The binder covers a surface of bacterial acyl carrier protein made of loops and short stretches of helix, where acidic, basic and hydrophobic side chains lie close together. It is an antibody Fv, with a heavy and a light variable domain.

Target sequence: MTTKEEIFDLIKNKIVEVLPFLNSTLISPESSLRDFGANSIDRMEILLETMEALNAKVPMTEFGKITNIQGIVDLLYQKLHAG

Starting design: VH: EVQLQQSGAELVKPGASVKLSCTASGFDILGFAIHWVKQRPEQGLEWIGRINAVIGETKYDPKFQGKATITADTSSNTAYLQLSSLTSEDTAVYYCARGEDMDYWGQGTTLTVSS VL: DIVLTQSQKFMSTSVGDRVSVTCKASQNIGFELAWYQQKPGQSPKALIYSADTRYSGVPDRFTGSGSGTDFTLTISNVQSEDLAEYFCQQDDDDQSTFGGGTKLEIK

Predicted structure:
């Protein structure tokens, strides 16, 4: 069972891949992707690559009201364990 | 615990410059945008601008271009707002706020510009 | 640039009433609208994000609604401590904008 901590670590790796100057220790669950200067293309790429790595298929519209990384983690966790 | 501690009240002369500070505790300012907001009585809240210190990017409302300069010192975990060529219109309370959704606010700094 | 208009500058109500504060955007902003409460002498406090989602600790009598250009903050069962000014706010990748504010008086 994929844990929230594992999902968070994965998201951090994808953020750093898309934003290579970012030190991963600065990435907190309370930060938003916009806090790091990610534009809309960056944010979409981060989410799509994270979902691919988790083998998760979540419509992009479900992320639209999420304001921080913890919210992304919680949504992905919920979708992975909904069965 | 997340806090934004702002510098104390300032009384300055017209034509001078002032630098207001906003020190973060409980988080690293490199991990969040820091916004500055002006509030005059009966004028409501006016967004001045923001800094994303991690990428060195600032953005300003056009009304504050040339008036305001936002900087950050990561070693002291502090954001700054510098206001130049002060006039009576700059008399206001100035707030800093954390994050793109402005979820935490400082206590405000009162700036009075008086001849 | 996006302009947020709060057409009522002042509203008066009584404890136990239901009141609605409106905010109109000059263009479609989807659901990217927040609401803030500022009590006299205090810093603003975040109430609602993404048009309808309450921050943790915000009483459920505060409800956000709307999308596109027309947004509403509804306060049901108004309490004396709800005496405040209420602001809508929009944020995008480039700029942020506040509405003009609505001062709520409670009799």
């Amino acid at each position: 069972m994929t844990t929230k901590e594992e999902i968070f670590d994965l998201i951090k790796n994808k953020i750093v891949e898309v934003l290579p100057f970012l030190n991963s220790t600065l990435i907190s669950p309370e930060s938003s992707l916009r806090d790091f200067g990610a534009n809309s293309i960056d944010r979409m790429e981060i989410l799509l690559e994270t979902m691919e790595a988790l083998n998760a298929k979540v419509p992009m519209t479900e992320f639209g009201k999420i304001t921080n990384i913890q919210g992304i983690v919680d949504l992905l966790y919920q979708k992975l364990h909904a069965g | 615990e997340v806090q934004l501690q702002q510098s104390g009240a300032e009384l300055v002369k017209p034509g001078a410059s002032v630098k207001l500070s906003c020190t973060a505790s409980g988080f690293d300012i490199l991990g969040f945008a820091i916004h500055w907001v002006k509030q005059r009585p009966e004028q409501g809240l006016e967004w001045i601008g923001r800094i994303n210190a991690v990428i060195g990017e600032t953005k300003y409302d056009p009304k504050f271009q040339g008036k305001a300069t936002i900087t950050a010192d990561t070693s002291s975990n502090t954001a700054y707002l510098q206001l130049s060529s002060l006039t009576s219109e700059d008399t206001a309370v100035y707030y800093c706020a954390r994050g793109e959704d402005m979820d935490y606010w400082g206590q405000g700094t009162t700036l009075t510009v008086s001849s | 640039d996006i302009v947020l208009t709060q057409s009522q500058k002042f509203m008066s109500t009584s404890v136990g009433d239901r009141v609605s504060v409106t905010c109109k955007a000059s263009q479609n902003i989807g659901f990217e609208l927040a609401w803030y409460q500022q009590k006299p002498g205090q810093s603003p406090k975040a109430l609602i994000y993404s048009a309808d989602t309450r921050y943790s600790g915000v009483p459920d009598r505060f409800t956000g609604s709307g999308s596109g250009t027309d947004f509403t903050l509804t306060i049901s069962n108004v309490q004396s401590e709800d005496l405040a000014e209420y602001f809508c706010q929009q944020d995008d990748d480039d700029q942020s904008t506040f509405g003009g504010g609505t001062k709520l008086e409670i009799k």

All structures and outcomes here come from computation, and none from experiment. Numbering is sequential along each chain. Binder residues are marked heavy or light, and unmarked residues are the target's. Each trial alters the best design so far, the incumbent.

At the start, heavy CDR-H1 runs past Leu26, Ser31 and Asp35, while CDR-H2 reaches Phe36. Light-chain carboxylates pair with Arg34, Arg43 and Lys65.

Due to heavy p.Phe32Arg + light p.Ser50Arg, the predicted interaction is severely undermined. Heavy Phe32 lies against Glu30, Ser31 and Asp35 in the incumbent, and light Ser50 hydrogen-bonds to the Lys65 backbone. The variant cannot be placed reliably on the target. A long cation beside Lys65 is a plausible liability, but either change could be responsible.

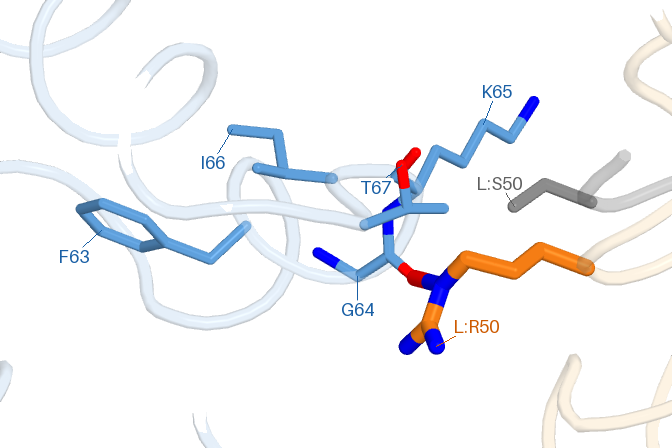
Light p.Ser50Arg beside target Phe63 to Thr67, with the old side chain gray, the new one orange and the target's residues blue. Only one of the repeated predictions is pictured each time, with dashes for its possible hydrogen bonds; only those that persist from model to model count as bonds in the text.

Heavy p.Asp101Ser vs. the incumbent: stronger in the prediction. The CDR-H3 aspartate only grazes Thr67, and serine makes no lasting contact, but light Asp91 gains a backbone hydrogen bond to Arg34. Removing a charge from an acidic loop may help its neighbours settle. The change is carried forward.

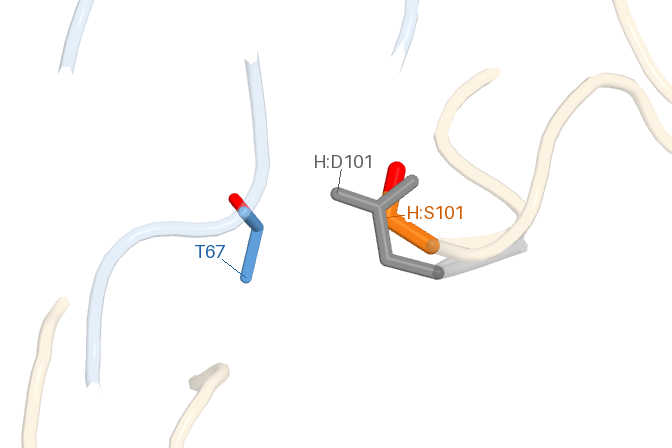
Heavy p.Asp101Ser near target Thr67.

When heavy p.Gly31Asn + p.Ala33Gly + p.Ile55Leu and light p.Asp93Ser are introduced, predicted binding is greatly weakened. No dependable complex emerges. Heavy Gly31 and Ala33 supply the incumbent's backbone hydrogen bonds to Ser31 and Asp35, while heavy Ile55 is marginal. Serine cannot reproduce the salt bridges from light Asp93 to Arg34 and Arg43, though that is only one possible cause.

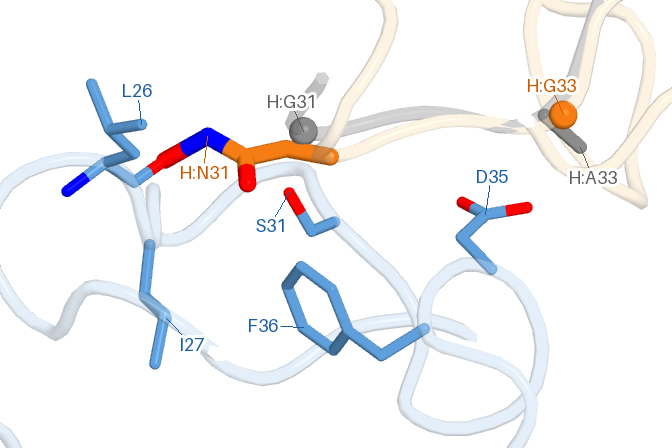
Heavy p.Gly31Asn + p.Ala33Gly with target Leu26, Ile27, Ser31, Asp35 and Phe36.

Status of light p.Phe31Tyr: predicted affinity retained. Either CDR-L1 ring rests against Lys65, and the added hydroxyl finds no target partner. The incumbent stays.

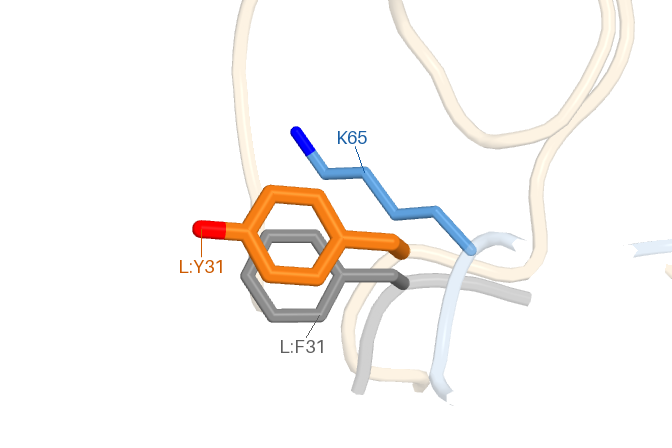
Light p.Phe31Tyr beside target Lys65.

Due to heavy p.Asp28Asn + p.Ile55Ala and light p.Phe31Tyr + p.Thr53Ile, the modelled interaction is reinforced. Heavy Ala55 meets Phe21, where isoleucine only brushed Phe36 and Gly37. Light Ile53 reaches Lys65, whose long aliphatic stem suits a hydrophobic neighbour. Heavy Asn28 touches Leu26 more lightly than aspartate did. Light Tyr31 made little difference alone, so the gain probably lies among the others. All four are carried forward.

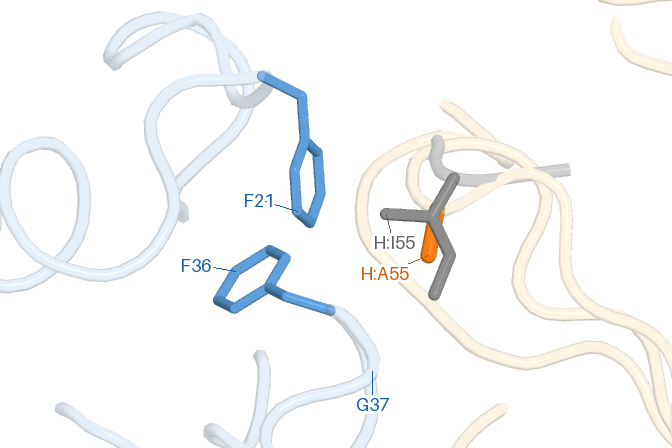
Heavy p.Ile55Ala with target Phe21, Phe36 and Gly37.

Heavy p.Glu57Gln + light p.Gln95Gly vs. the incumbent: predicted to be stronger. Heavy position 57 skims Gly37 before and after, and light position 95 holds no contact in either form, so the contacts do not explain the gain. Both changes enter the incumbent.

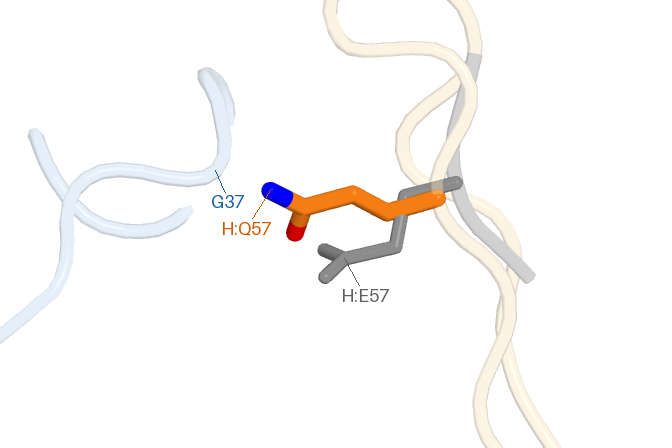
Heavy p.Glu57Gln near target Gly37.

When heavy p.Gly31Thr + p.Glu100Leu and light p.Asp52Glu + p.Ile53Asp are introduced, computed binding is sharply weakened. By now heavy Glu100 hydrogen-bonds to Ser32 and forms a salt bridge with Arg34. Leucine occupies that space but can do neither. Light Asp53 lets go of Lys65, although light Glu52 preserves the salt bridge there. Heavy Thr31 reaches Leu26 as heavy Asn28 leaves it, and heavy Val54 loses Phe21. These losses together probably account for the drop.

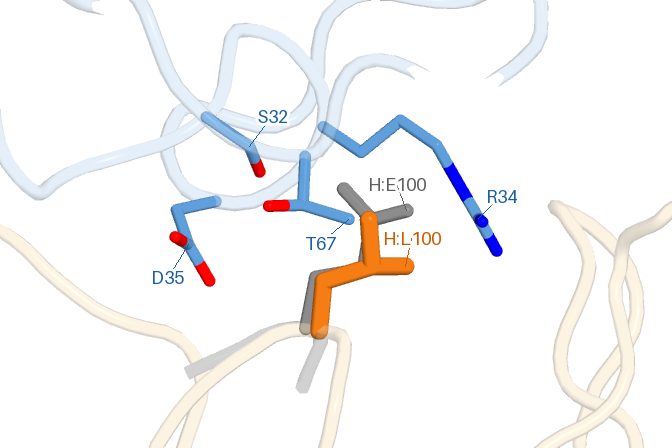
Heavy p.Glu100Leu with target Ser32, Arg34, Asp35 and Thr67.

Status of heavy p.Ala55Phe + p.Gly99Arg + p.Glu100Gln and light p.Tyr31Asp: predicted affinity greatly diminished. The modelled placement is too uncertain to read contacts from. The changes add bulk beside Phe21 and Asp35, neutralize a partner of Arg34 and remove the ring beside Lys65, and any of these could contribute.

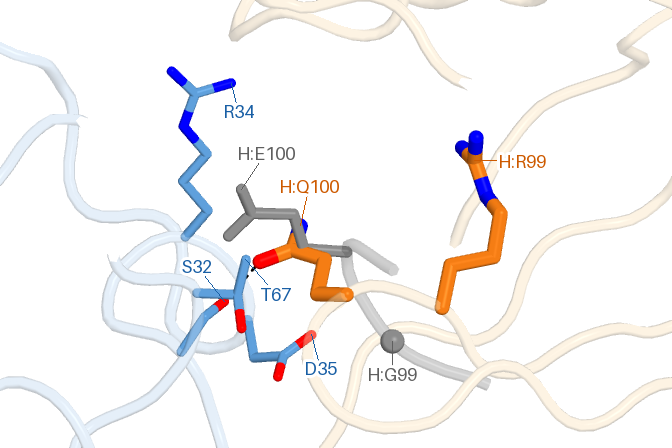
Heavy p.Glu100Gln + p.Gly99Arg with target Ser32, Arg34, Asp35 and Thr67.

Due to heavy p.Phe32Lys, the predicted interaction is undermined. Lysine trades the ring's broad contact with Glu30, Ser31 and Asp35 for a salt bridge to Asp35. Light Asp93 gains hydrogen bonds to Ser40, but heavy Gly31 loses its bond to Ser31 and light Asp91 its salt bridge to Arg34. Here the new charge pair apparently fails to repay the disturbance.

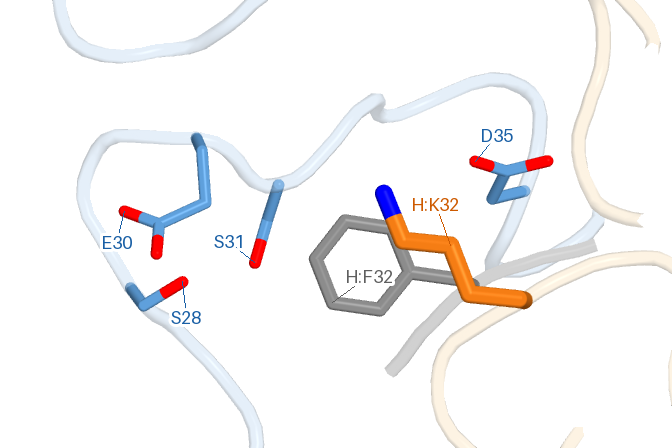
Heavy p.Phe32Lys with target Ser28, Glu30, Ser31 and Asp35.

Heavy p.Asn28Asp + p.Phe32Tyr + p.Gln57Glu and light p.Ile53Glu vs. the incumbent: much weaker in the model. Heavy Tyr32 misses Glu30, and heavy Gly31 again loses its bond to Ser31. Light Glu53 scarcely reaches Lys65 despite its complementary charge. The restored heavy-chain acids keep similar contacts, though extra negative charge may suit this acidic target poorly.

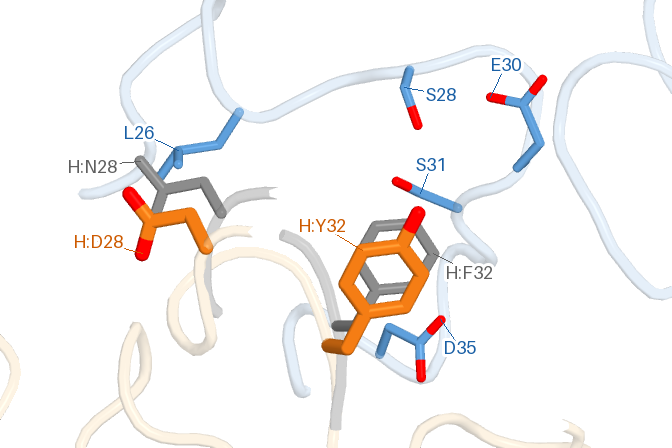
Heavy p.Phe32Tyr + p.Asn28Asp with target Leu26, Ser28, Glu30, Ser31 and Asp35.

When heavy p.Gly31Ala + p.Ala55Val + p.Gln57Lys and light p.Tyr31Phe are introduced, predicted binding is weakened. Heavy Ala31 keeps the backbone bond to Ser31, and light Phe31 stays on Lys65. The losses cluster in CDR-H2: heavy Val55 and Val54 are both off Phe21, and heavy Lys57 and Asn52 slip away from Gly37. Like isoleucine earlier, a branched residue at heavy 55 may hold the loop away from Phe21.

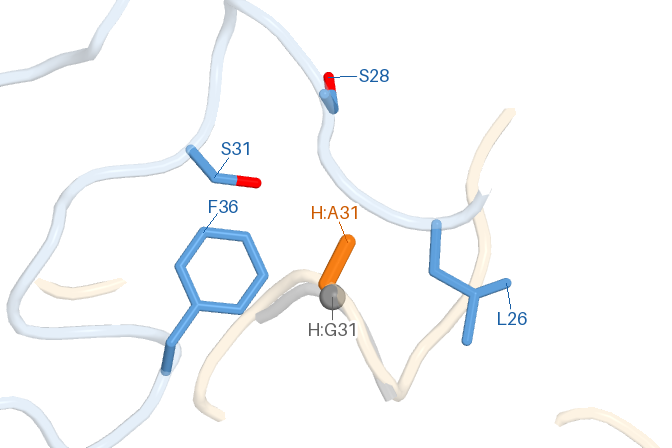
Heavy p.Gly31Ala with target Leu26, Ser28, Ser31 and Phe36.

Status of heavy p.Glu100Tyr and light p.Tyr31Glu + p.Glu32Gln + p.Asp93Gln: predicted affinity diminished. Heavy Tyr100 hydrogen-bonds to Arg34, but the salt bridges to that arginine from heavy 100, light 91 and light 93 disappear, as does the one to Arg43. Light Glu31 gains a salt bridge to Lys65, and light Gln32 bonds to the Gly64 backbone. These gains seem insufficient to replace the charges around the arginines.

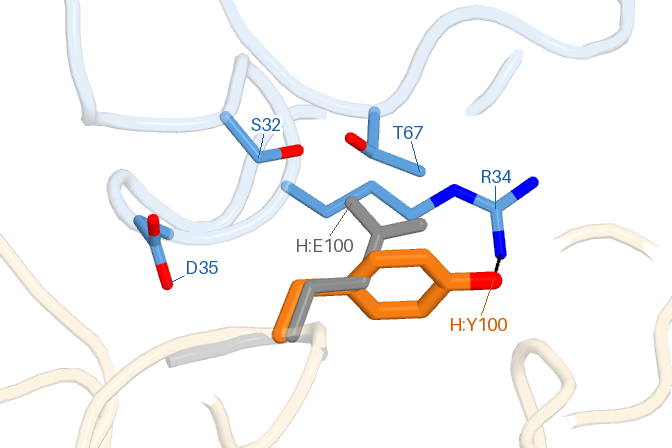
Heavy p.Glu100Tyr with target Ser32, Arg34, Asp35 and Thr67.

Due to heavy p.Gly31Thr + light p.Asp92Asn, the computed interaction is undermined. Heavy Thr31 keeps the bond to Ser31 and takes over Leu26 from heavy Asn28. Light Asn92 loses the backbone hydrogen bond that aspartate made to Arg34, suggesting that a side chain can affect how its own backbone sits. Neither change is tested alone.

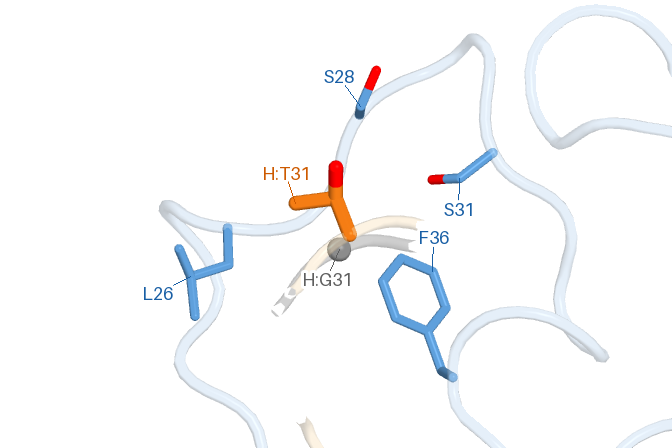
Heavy p.Gly31Thr with target Leu26, Ser28, Ser31 and Phe36.

Heavy p.Leu30Ile + p.Gly31Arg + p.Gly99Gln and light p.Tyr31Asp vs. the incumbent: predicted to be far weaker. Heavy Ile30 stays on Leu26, and heavy Arg31 adds contacts with Leu26 and Ser28. However, heavy Gln99 and light Asp31 make no lasting contact, and CDR-H2 loses its hold on Phe21 and Gly37. The local gains appear to come with a poorer overall fit.

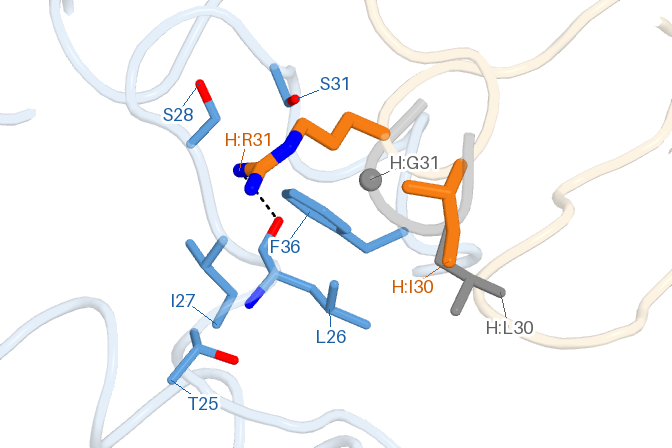
Heavy p.Gly31Arg + p.Leu30Ile with target Thr25 to Ser28, Ser31 and Phe36.

When heavy p.Ser101Asn is introduced, predicted binding is left essentially unchanged. Asparagine reaches Thr67 and hydrogen-bonds to it, which serine does not. The new bond may only repay the cost of displacing water. Serine stays in the incumbent.

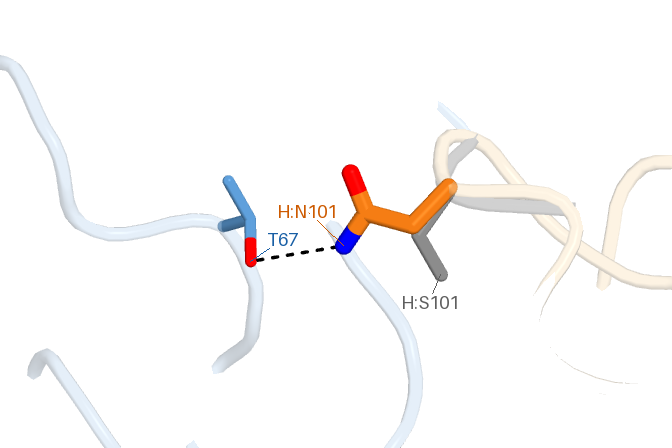
Heavy p.Ser101Asn beside target Thr67.

Status of heavy p.Phe32Tyr and light p.Tyr31Thr + p.Tyr49Arg + p.Asp91Asn: modelled affinity diminished. Heavy Tyr32 adds a hydrogen bond to Ser28, light Thr31 still touches Lys65, and light Arg49, in the framework, bonds to Thr67 and the Lys65 backbone. Yet light Asn91 gives up the salt bridge to Arg34, and light Asp92 loses its backbone bond there. A looser grip on Arg34 is again a plausible cause.

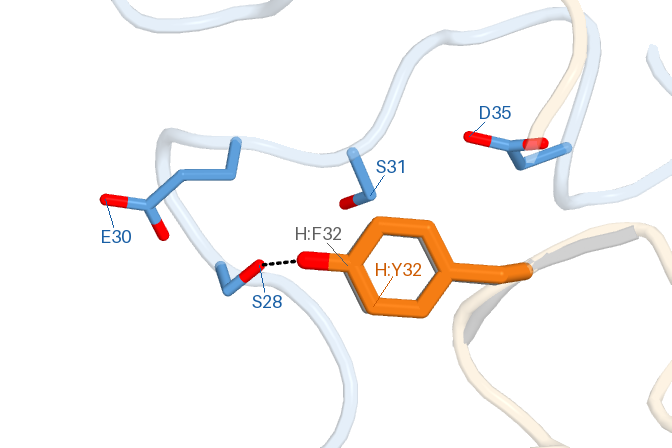
Heavy p.Phe32Tyr with target Ser28, Glu30, Ser31 and Asp35.

Due to heavy p.Gly31Thr + p.Phe32Lys, the predicted interaction barely shifts. Heavy Lys32 again pairs with Asp35, and heavy Thr31 contacts Leu26 in place of heavy Asn28, while losing the bond to Ser31. Since lysine alone fared worse, threonine seems to compensate for it, perhaps because light Asp91 now keeps its salt bridge to Arg34. The incumbent stays.

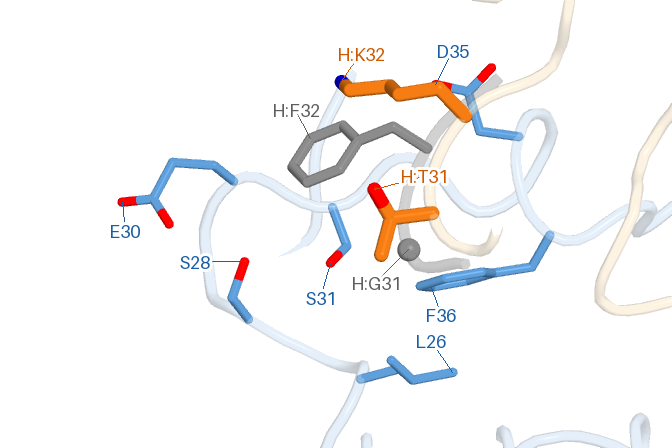
Heavy p.Phe32Lys + p.Gly31Thr with target Leu26, Ser28, Glu30, Ser31, Asp35 and Phe36.

The best design overall carries heavy p.Asp28Asn + p.Ile55Ala + p.Glu57Gln + p.Asp101Ser and light p.Phe31Tyr + p.Thr53Ile + p.Gln95Gly. It is predicted to bind far better than the start, with a confidently modelled interface.

Final design: VH: EVQLQQSGAELVKPGASVKLSCTASGFNILGFAIHWVKQRPEQGLEWIGRINAVAGQTKYDPKFQGKATITADTSSNTAYLQLSSLTSEDTAVYYCARGESMDYWGQGTTLTVSS VL: DIVLTQSQKFMSTSVGDRVSVTCKASQNIGYELAWYQQKPGQSPKALIYSADIRYSGVPDRFTGSGSGTDFTLTISNVQSEDLAEYFCQQDDDDGSTFGGGTKLEIK

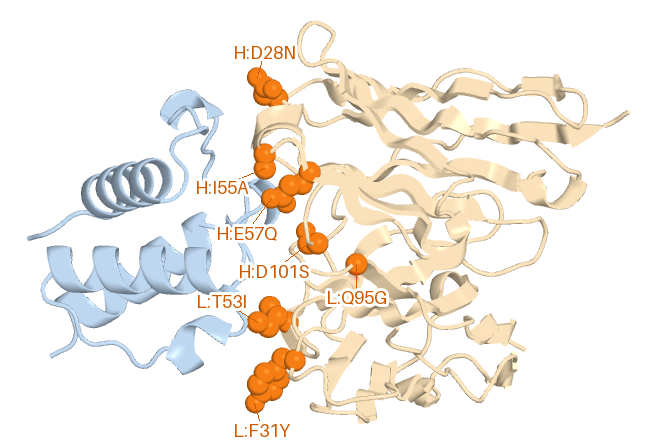
The whole final complex, with the target pale blue, the binder pale orange and the side chains that differ from the start as orange spheres.

The predictions favor a binder that surrounds Arg34 with acidic residues: heavy Glu100 and light Asp91, Asp92 and Asp93, the last also pairing with Arg43. Every variant replacing one of them fares worse, though always alongside other changes. Lys65 appears to suit a mixed setting, with light Asp52 for its charge, light Ser50 for its backbone, and an aromatic at light 31 and isoleucine at light 53 for its stem.

On the heavy chain, the predictions favor Gly31 and Ala33 with their backbone bonds to Ser31 and Asp35, phenylalanine between them, and a small residue at 55 beside Val54 at the Phe21 patch. Neutral residues are favored at heavy 101 and, less certainly, at heavy 28 and 57. They argue against acids at light 53, bulk at heavy 55 or 99, and new polar contacts bought at the expense of those around Arg34.